Side-chain changes in a minibinder designed against a DUF1819 family protein

The target is a DUF1819 family protein from Chloroflexota.

Target sequence: MDKGIGFNRNITLSWLDAAAAFCAETEDPAEIRARLEPVVSHDLDGVEAQRKTIDILINIWLKSGDVAPDLRAEAVAWFQATPVTGDRLWLHYGLTLLYYPFFRDCTVAMGQFSRYENTITTKMVKQRLVAERGHLGSLDRAVERVIASLRNWGILTESDQRYAYAPKRQTFSASSADLEAWLLACALHAHPAEELPFADLLHLPELFPFRFALAVDHLRAHPWFVVQRQGAGWDMVRLVSRDTL

Starting binder sequence: MSRDDDDDDDDDDSKKPRRLLRLQRKAALKFFERLYERLKKKGFSDDEIEDILEKYAAYLIRRFGHNPALKKAMAKIIKKILKKYLKKLKKDD

The two are predicted to dock like this:
Amino acid sequence: MDKGIGFNRNITLSWLDAAAAFCAETEDPAEIRARLEPVVSHDLDGVEAQRKTIDILINIWLKSGDVAPDLRAEAVAWFQATPVTGDRLWLHYGLTLLYYPFFRDCTVAMGQFSRYENTITTKMVKQRLVAERGHLGSLDRAVERVIASLRNWGILTESDQRYAYAPKRQTFSASSADLEAWLLACALHAHPAEELPFADLLHLPELFPFRFALAVDHLRAHPWFVVQRQGAGWDMVRLVSRDTL
Amino acid sequence: MSRDDDDDDDDDDSKKPRRLLRLQRKAALKFFERLYERLKKKGFSDDEIEDILEKYAAYLIRRFGHNPALKKAMAKIIKKILKKYLKKLKKDD
Repeated sequence: MDKGIGFNRNITLSWLDAAAAFCAETEDPAEIRARLEPVVSHDLDGVEAQRKTIDILINIWLKSGDVAPDLRAEAVAWFQATPVTGDRLWLHYGLTLLYYPFFRDCTVAMGQFSRYENTITTKMVKQRLVAERGHLGSLDRAVERVIASLRNWGILTESDQRYAYAPKRQTFSASSADLEAWLLACALHAHPAEELPFADLLHLPELFPFRFALAVDHLRAHPWFVVQRQGAGWDMVRLVSRDTL
Repeated sequence: MSRDDDDDDDDDDSKKPRRLLRLQRKAALKFFERLYERLKKKGFSDDEIEDILEKYAAYLIRRFGHNPALKKAMAKIIKKILKKYLKKLKKDD
């Protein structure tokens, strides 16, 4: 089992904003944890629940640097620099994709369903993941935590039907094509293929909440990407180096 | 004493932007030094390093997009730093 199963708490944007802010001030894990304790305990009872929550916040905003150090460092810089609150969702989402493969698996399933369905249920997502993995175990609870978190983030909204949620598709815009490129780099870093056609990268199911307007020439000029024409006019996109990003 | 030049902060309209520029210039210099060393250690070709350095220079200038005055000043500084490392790349080969 990989680290993706550890997404075992409902995570709120307010907690993620706090974690991002503290990570912009220090990289000392003990100091970040100490600053997060009163924020999380204000909203959540239970010492063990608080600890697990803080672990996830630290994984996303600090330990994502163990997976993709340059992408994490850039997320911190964007969080400090952007005057646009909506950019923050892009940052939280991208770092979560990097650190939690199970979060990615859930959002891939949701993105695929959202192409053909007006609502998504917890059952639909669980059934897809069981079909792919062959068992439920702790996956059952983890799917519930991802869905509850995405409801808090505004990516899944309430529907007229109980236990069914309406996905926001191509709804969230970035203030800059460079932030769009940053999220594409996160998605490509987390993706099993080393390269993808540009059109496929833009339409990855796990990116369903986000609206992309950048052109392939932006990636061609971007320091993290290599864009190469192949065959019948395909623009293939890969990262310069996964090990350093 | 050598800090007397720094303590002569009587030029009010230039003091705060100059201090910010000095900090940002130092950060940009450190960034390019680390990037250059990393790319050489990773075995990128000179053509690849040149391309990456040029793309990073343009990218870092865009990062200041929310502060046009700072962006203009940093563009000059970053282009100078880029030129330094492109020259070094040519000499090291």

All structures and outcomes here are computed, and none is measured by experiment.

The first variant is Q24L+Y56M+H66L, and the predicted verdict is a loss against the starting design. In binder helix 2, M56 still rests against target P223 but lacks the tyrosine's hydrogen bond to W224, and position 66 moves from target P83 to W78. In helix 1, L24 reaches target A77 and A81, and the binder shifts on the surface. The lost hydrogen bond may matter, but no change is isolated. The starting design remains the incumbent.

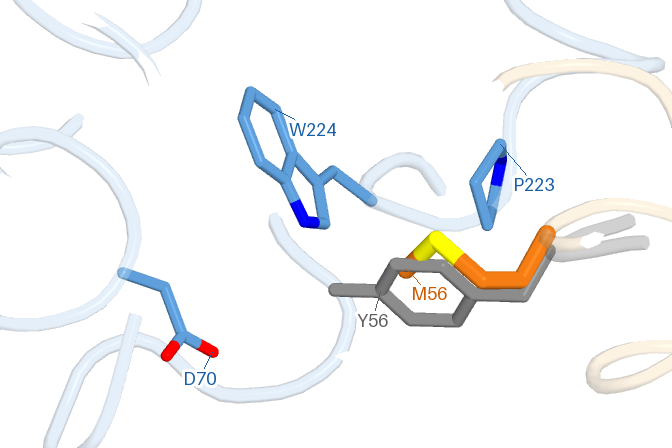
Y56M near target D70, P223 and W224, with the old side chain gray, the new one orange and target residues blue. The close-ups each come from a single predicted structure, whose polar contacts are dashed; the text goes by what most predictions agree on, which may be fewer bonds.

The F44L+R62E+R63M variant looks, in the prediction, like a far worse binder than the incumbent. It has no reliable placement on the target. In the incumbent, binder loop residue F44 lies against target V240, while R62 and R63 in helix 2 form salt bridges with target D178 and E74. Removing both positive charges and putting an acid near D178 plausibly contributes.

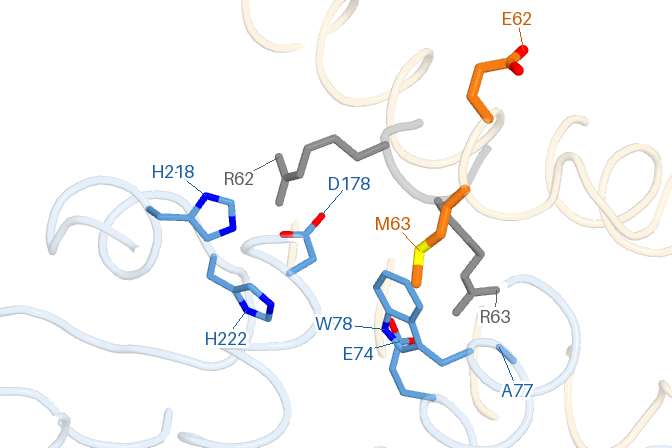
R63M and R62E with target E74, W78 and D178 among the surrounding residues.

With L23K on the binder, predicted affinity roughly matches that of the incumbent. Neither leucine nor lysine makes a lasting target contact from this helix 1 position, which probably explains why the added charge matters little. The change is not kept.

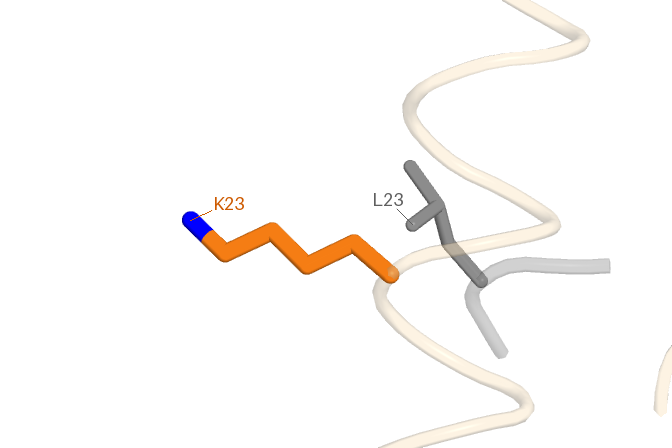
L23K, with no target residue close enough to be drawn.

For the D13L+I52L+E54K variant, the computed verdict is strongly detrimental. Binder positions 13, in a loop, and 54, in helix 2, have no stable target contact before or after. I52 grazes target P223 and V240, whereas L52 grazes only P223. Binder K42, F44 and K55 lose their respective contacts with target T244, V240 and H222, although helix 1 gains others. The contacts of the changed residues do not explain so large a loss.

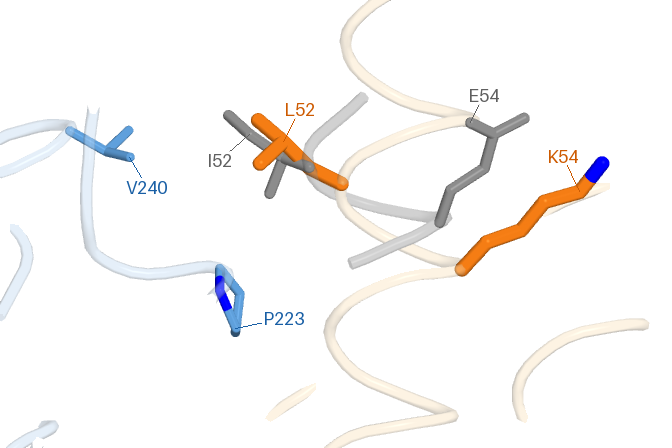
I52L and E54K with target P223 and V240.

Variant Y56M+R63M+H66L is predicted to be affinity-enhancing and becomes the incumbent. In binder helix 2, position 63 trades its salt bridge with target E74 for packing against A77, W78 and A81. Binder L66 meets target W78 and T82, and M56 lies against P223 and W224. The binder shifts, bringing its F31 onto target A73 and E74. The first variant shares Y56M+H66L but has Q24L in place of R63M, which suggests, without isolating it, that methionine suits the nonpolar patch around W78.

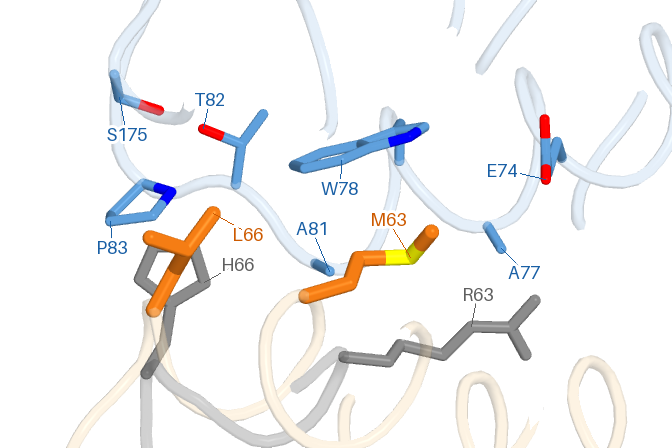
H66L and R63M with target E74, A77, W78, A81, T82 and P83.

In short, K55L+M63F+F64I pushes predicted binding sharply downward. No dependable bound arrangement emerges for these helix 2 changes. Leucine cannot make the hydrogen bond from binder K55 to the backbone of target R220. A rigid ring at 63 and a branched side chain at 64 may also fit poorly near target A81, which both original residues touch.

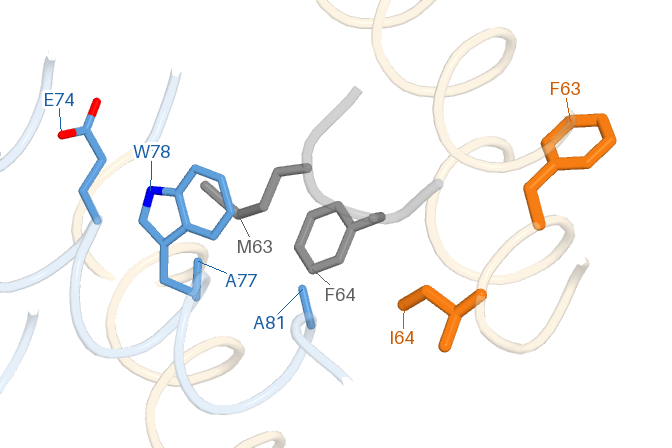
M63F and F64I laid onto the incumbent's pose, with target E74, A77, W78 and A81.

For L23E+F31R+F44V, the predicted verdict is a loss. In binder helix 1, R31 forms a salt bridge with target E74 but gives up the ring's contact with A73, and position 23 remains marginal. In the binder loop, the shorter V44 no longer reaches target V240. The new charge pair apparently does not make up for the lost nonpolar packing.

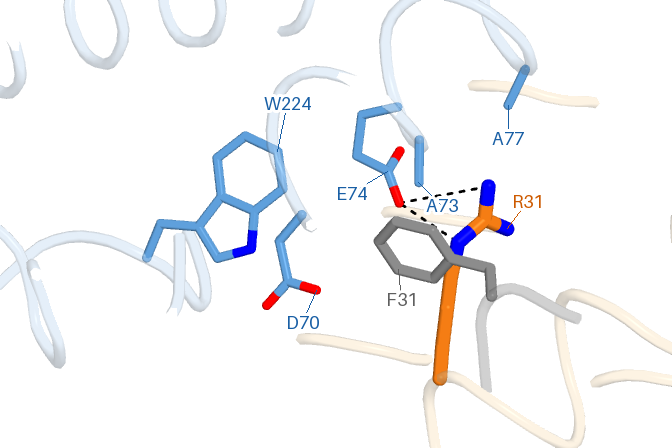
F31R with target D70, A73, E74, A77 and W224.

The L23I+F31Y+N67L variant is modelled as a far worse binder than the incumbent. Binder Y31 keeps target A73 and E74 and adds D70, loop residue L67 settles against target A81, and I23 only brushes the target. Elsewhere, binder Q24 loses a hydrogen bond to the backbone of target Q80, and binder R34 loses a salt bridge with target E27 while escaping the like charge of R72. These mixed effects leave the size of the loss unexplained.

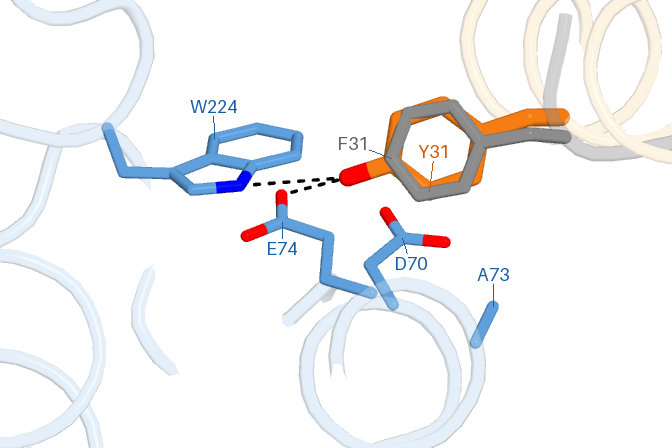
F31Y with target D70, A73, E74 and W224.

With K42R+R62H+F64R on the binder, predicted affinity falls far below that of the incumbent. The variant cannot be placed with confidence. Arginine preserves the charge that binder K42, in helix 1, offers to target D243. In helix 2, however, a short and mostly neutral histidine is unlikely to sustain the salt bridge with target D178, and F64R puts a charge where a ring lay against target A81.

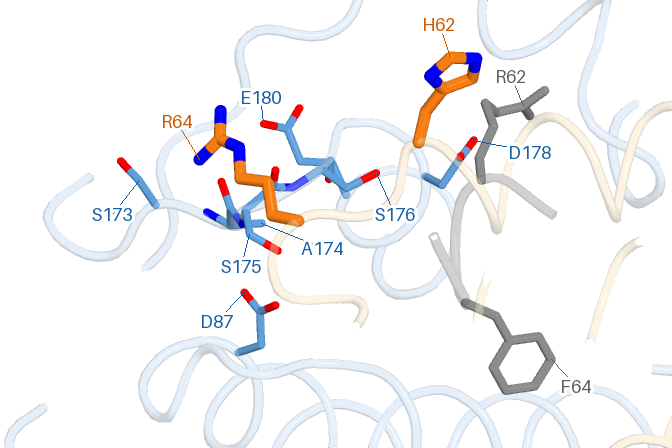
F64R and R62H laid onto the incumbent's pose, with target residues including D87, S175, S176 and D178.

For the A27Q variant, the computed verdict is beneficial, and it becomes the incumbent. In binder helix 1, alanine only skims target Q80, whereas glutamine hydrogen-bonds to it and lies against A77. Binder F31 also reaches A77, and binder R34 switches from target E27 to D70, although binder Q24 loses its bond to the Q80 backbone. This lone change earns the credit, probably because the longer polar side chain spans a gap that alanine leaves open.

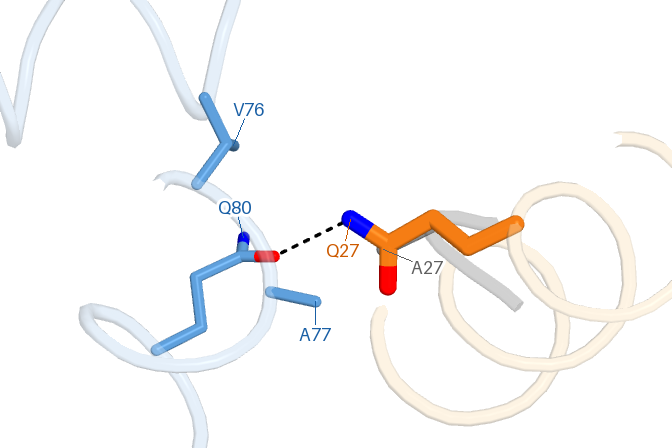
A27Q with target V76, A77 and Q80.

Variant L23R+M56Q+L66M is predicted to be affinity-lowering. Binder Q56 gains a hydrogen bond to target E74 but leaves W224, and M66 keeps target W78 while exchanging A81 and T82 for P83. Binder R23 stays peripheral. Binder Q27, F31 and F64 all withdraw from target A77, so poorer coverage of nonpolar surface is a likely cause.

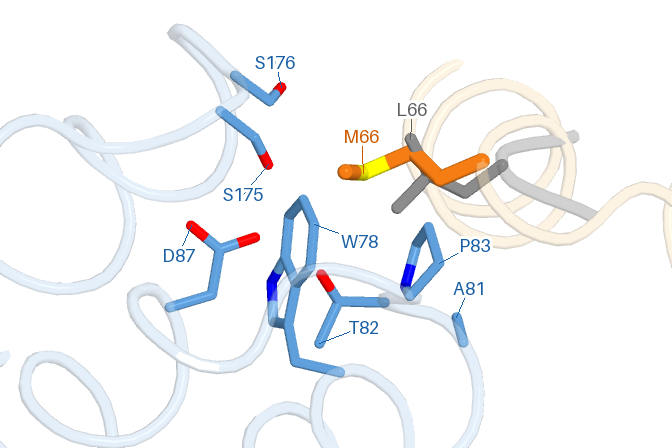
L66M with target residues including W78, A81, T82 and P83.

In effect, R34N+M56I+R62A drives expected binding steeply downward. The model finds no convincing way to seat the variant. The changes remove the binder arginines that pair with target D70 from helix 1 and D178 from helix 2, and put a branched isoleucine where methionine fits against target P223 and W224. Any of these could contribute.

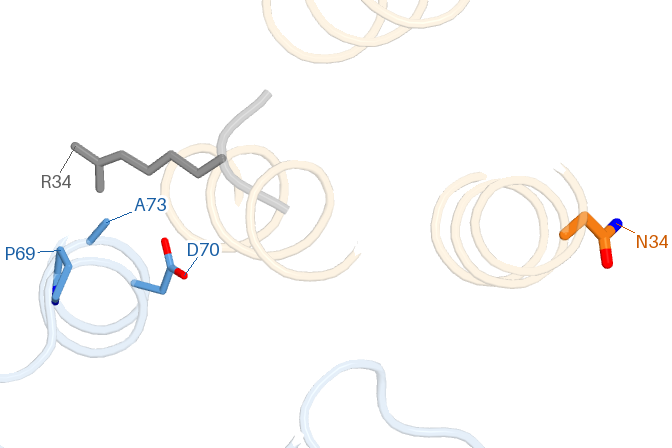
R34N laid onto the incumbent's pose, with target P69, D70 and A73.

For R19Q+K55G+M56K, the predicted verdict is a large loss. The bound position is again uncertain. Binder R19, in helix 1, has no regular target partner, so the helix 2 changes are the likelier causes. Glycine removes the side chain that runs along target R220 to P223 and tends to destabilize helices, while K56 brings a charge to the rings of target P223 and W224.

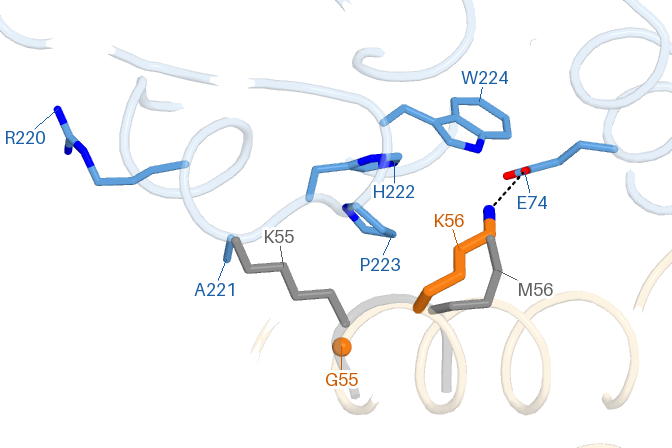
M56K and K55G with target E74 and R220 to W224.

The D9I+Q24L+F64Y variant looks like a better binder in the prediction and replaces the incumbent. In binder helix 1, L24 rests against target Q80, where Q24 had no lasting contact. In helix 2, Y64 meets target A81 in place of A77, while loop position 9 remains without a partner. Binder M63 gains target A81 and L66 gains S176, and binder Q27 trades its packing on A77 for a hydrogen bond to the backbone of target A24. A better fit around Q80 and A81 is a plausible reason, though the changes are not separated.

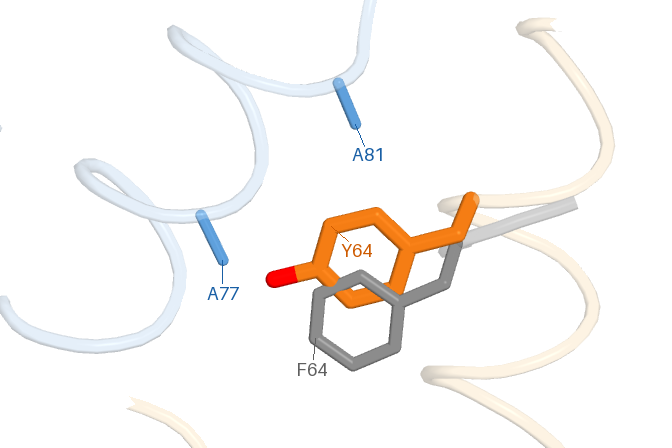
F64Y with target A77 and A81.

With L35M on the binder, computed affinity is about level with that of the incumbent. Leucine and methionine both lie against target W224 from helix 1, so this site appears to accept either nonpolar side chain. The incumbent keeps L35.

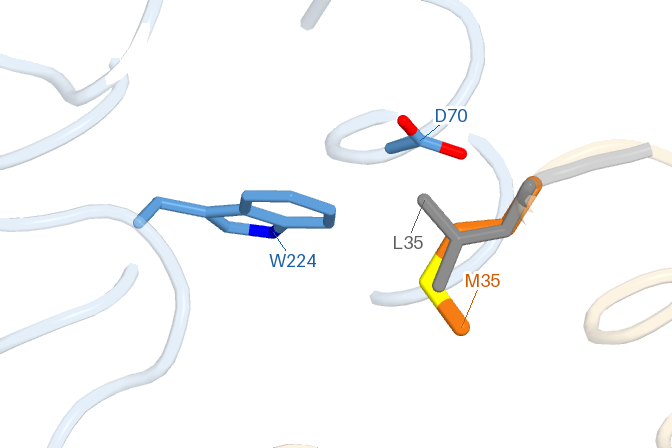
L35M with target D70 and W224.

For the R34L+K55H+Y59E variant, the predicted verdict is severely detrimental. No trustworthy complex results. In the incumbent, Y59 of binder helix 2 hydrogen-bonds to target E74 and W78 and also contacts D178, H222 and P223. Glutamate removes that ring and would place a negative charge near two target acids. The other changes replace binder R34, now paired with target E27 again, and K55, so the loss cannot be assigned to Y59E alone.

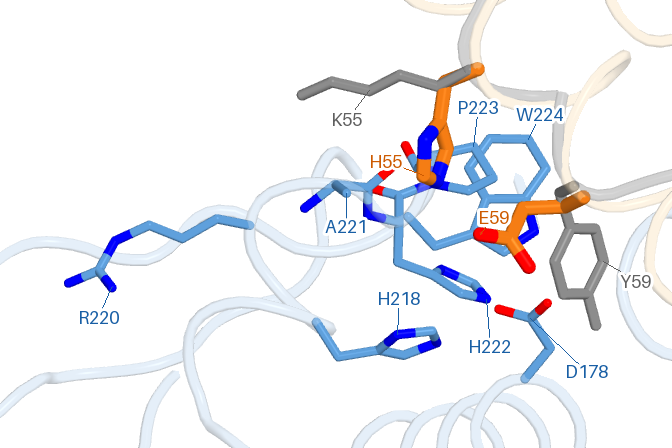
Y59E and K55H laid onto the incumbent's pose, with target D178, H218 and R220 to W224.

Variant D46A is predicted to be roughly affinity-preserving. Neither aspartate nor alanine engages the target from this position in binder helix 2, consistent with a site outside the interface. The change is not carried forward.

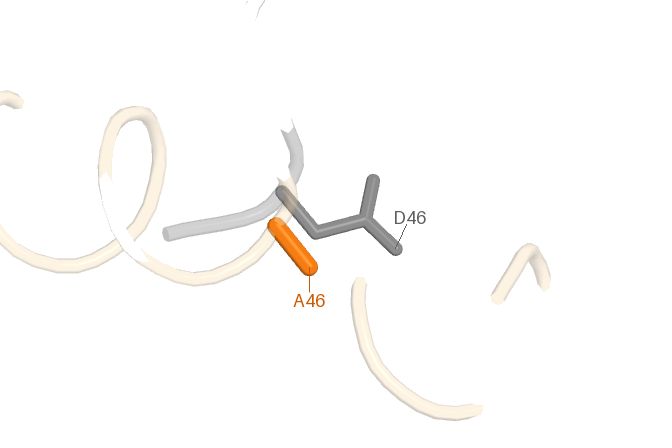
D46A, with no target residue near enough to be shown.

Overall, L35F+K55F+M63E pushes predicted binding far downward. The variant has no well-defined position on the target. Phenylalanine adds bulk at binder position 35, beside target W224, and cannot reproduce the hydrogen bond from K55 to the target R220 backbone. Binder E63 would bring an acid to target A77, W78 and A81, close to E74. Each is a plausible liability.

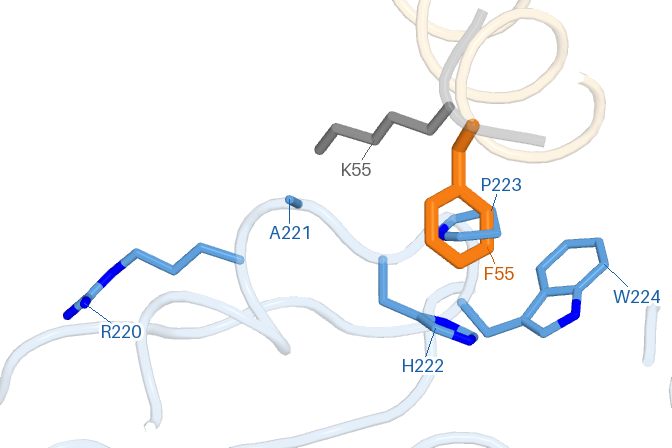
K55F laid onto the incumbent's pose, with target R220 to W224.

The best design carries D9I+Q24L+A27Q+Y56M+R63M+F64Y+H66L. It is predicted to bind far better than the starting design, and its interface is modelled with confidence.

Final binder sequence: MSRDDDDDIDDDDSKKPRRLLRLLRKQALKFFERLYERLKKKGFSDDEIEDILEKMAAYLIRMYGLNPALKKAMAKIIKKILKKYLKKLKKDD

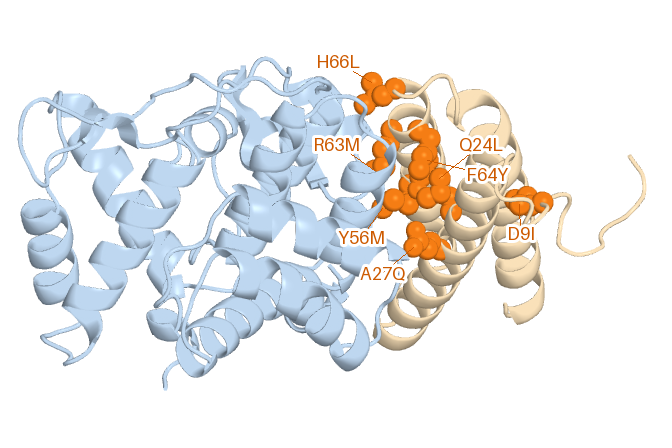
The final complex, with the target pale blue, the binder pale orange and side chains that differ from the start as orange spheres.

The predictions favor a binder whose helix 2 combines nonpolar packing with a few polar anchors. Binder K55 bonds to the target R220 backbone, Y59 lies among target E74, W78 and P223, and R62 pairs with target D178. Every variant that replaces one of these loses its reliable placement, although each also carries other changes. Around them, the favored binder residues are methionine at 56 against target P223 and W224, and methionine, tyrosine and leucine at 63, 64 and 66 over target A77, W78 and A81.

On binder helix 1, the predictions favor glutamine at 27 to hydrogen-bond with target Q80, the only gain traced to a single change. Leucine at 24 also meets Q80, but appears in both a losing and a winning variant. The best design retains F31 against target A73 and E74, L35 against W224, where methionine does about as well, and loop residue F44 against V240. Its basic R34, R38 and K42 face target E27, D70 and D243.

The predictions argue against variants that put acids at binder positions 59, 62 or 63, shrink F44, or introduce charged or strongly polar side chains at 31, 56 or 64. A new salt bridge or hydrogen bond does not ensure a predicted gain when packing is lost with it, and the single changes at non-contacting positions 23 and 46 make little difference.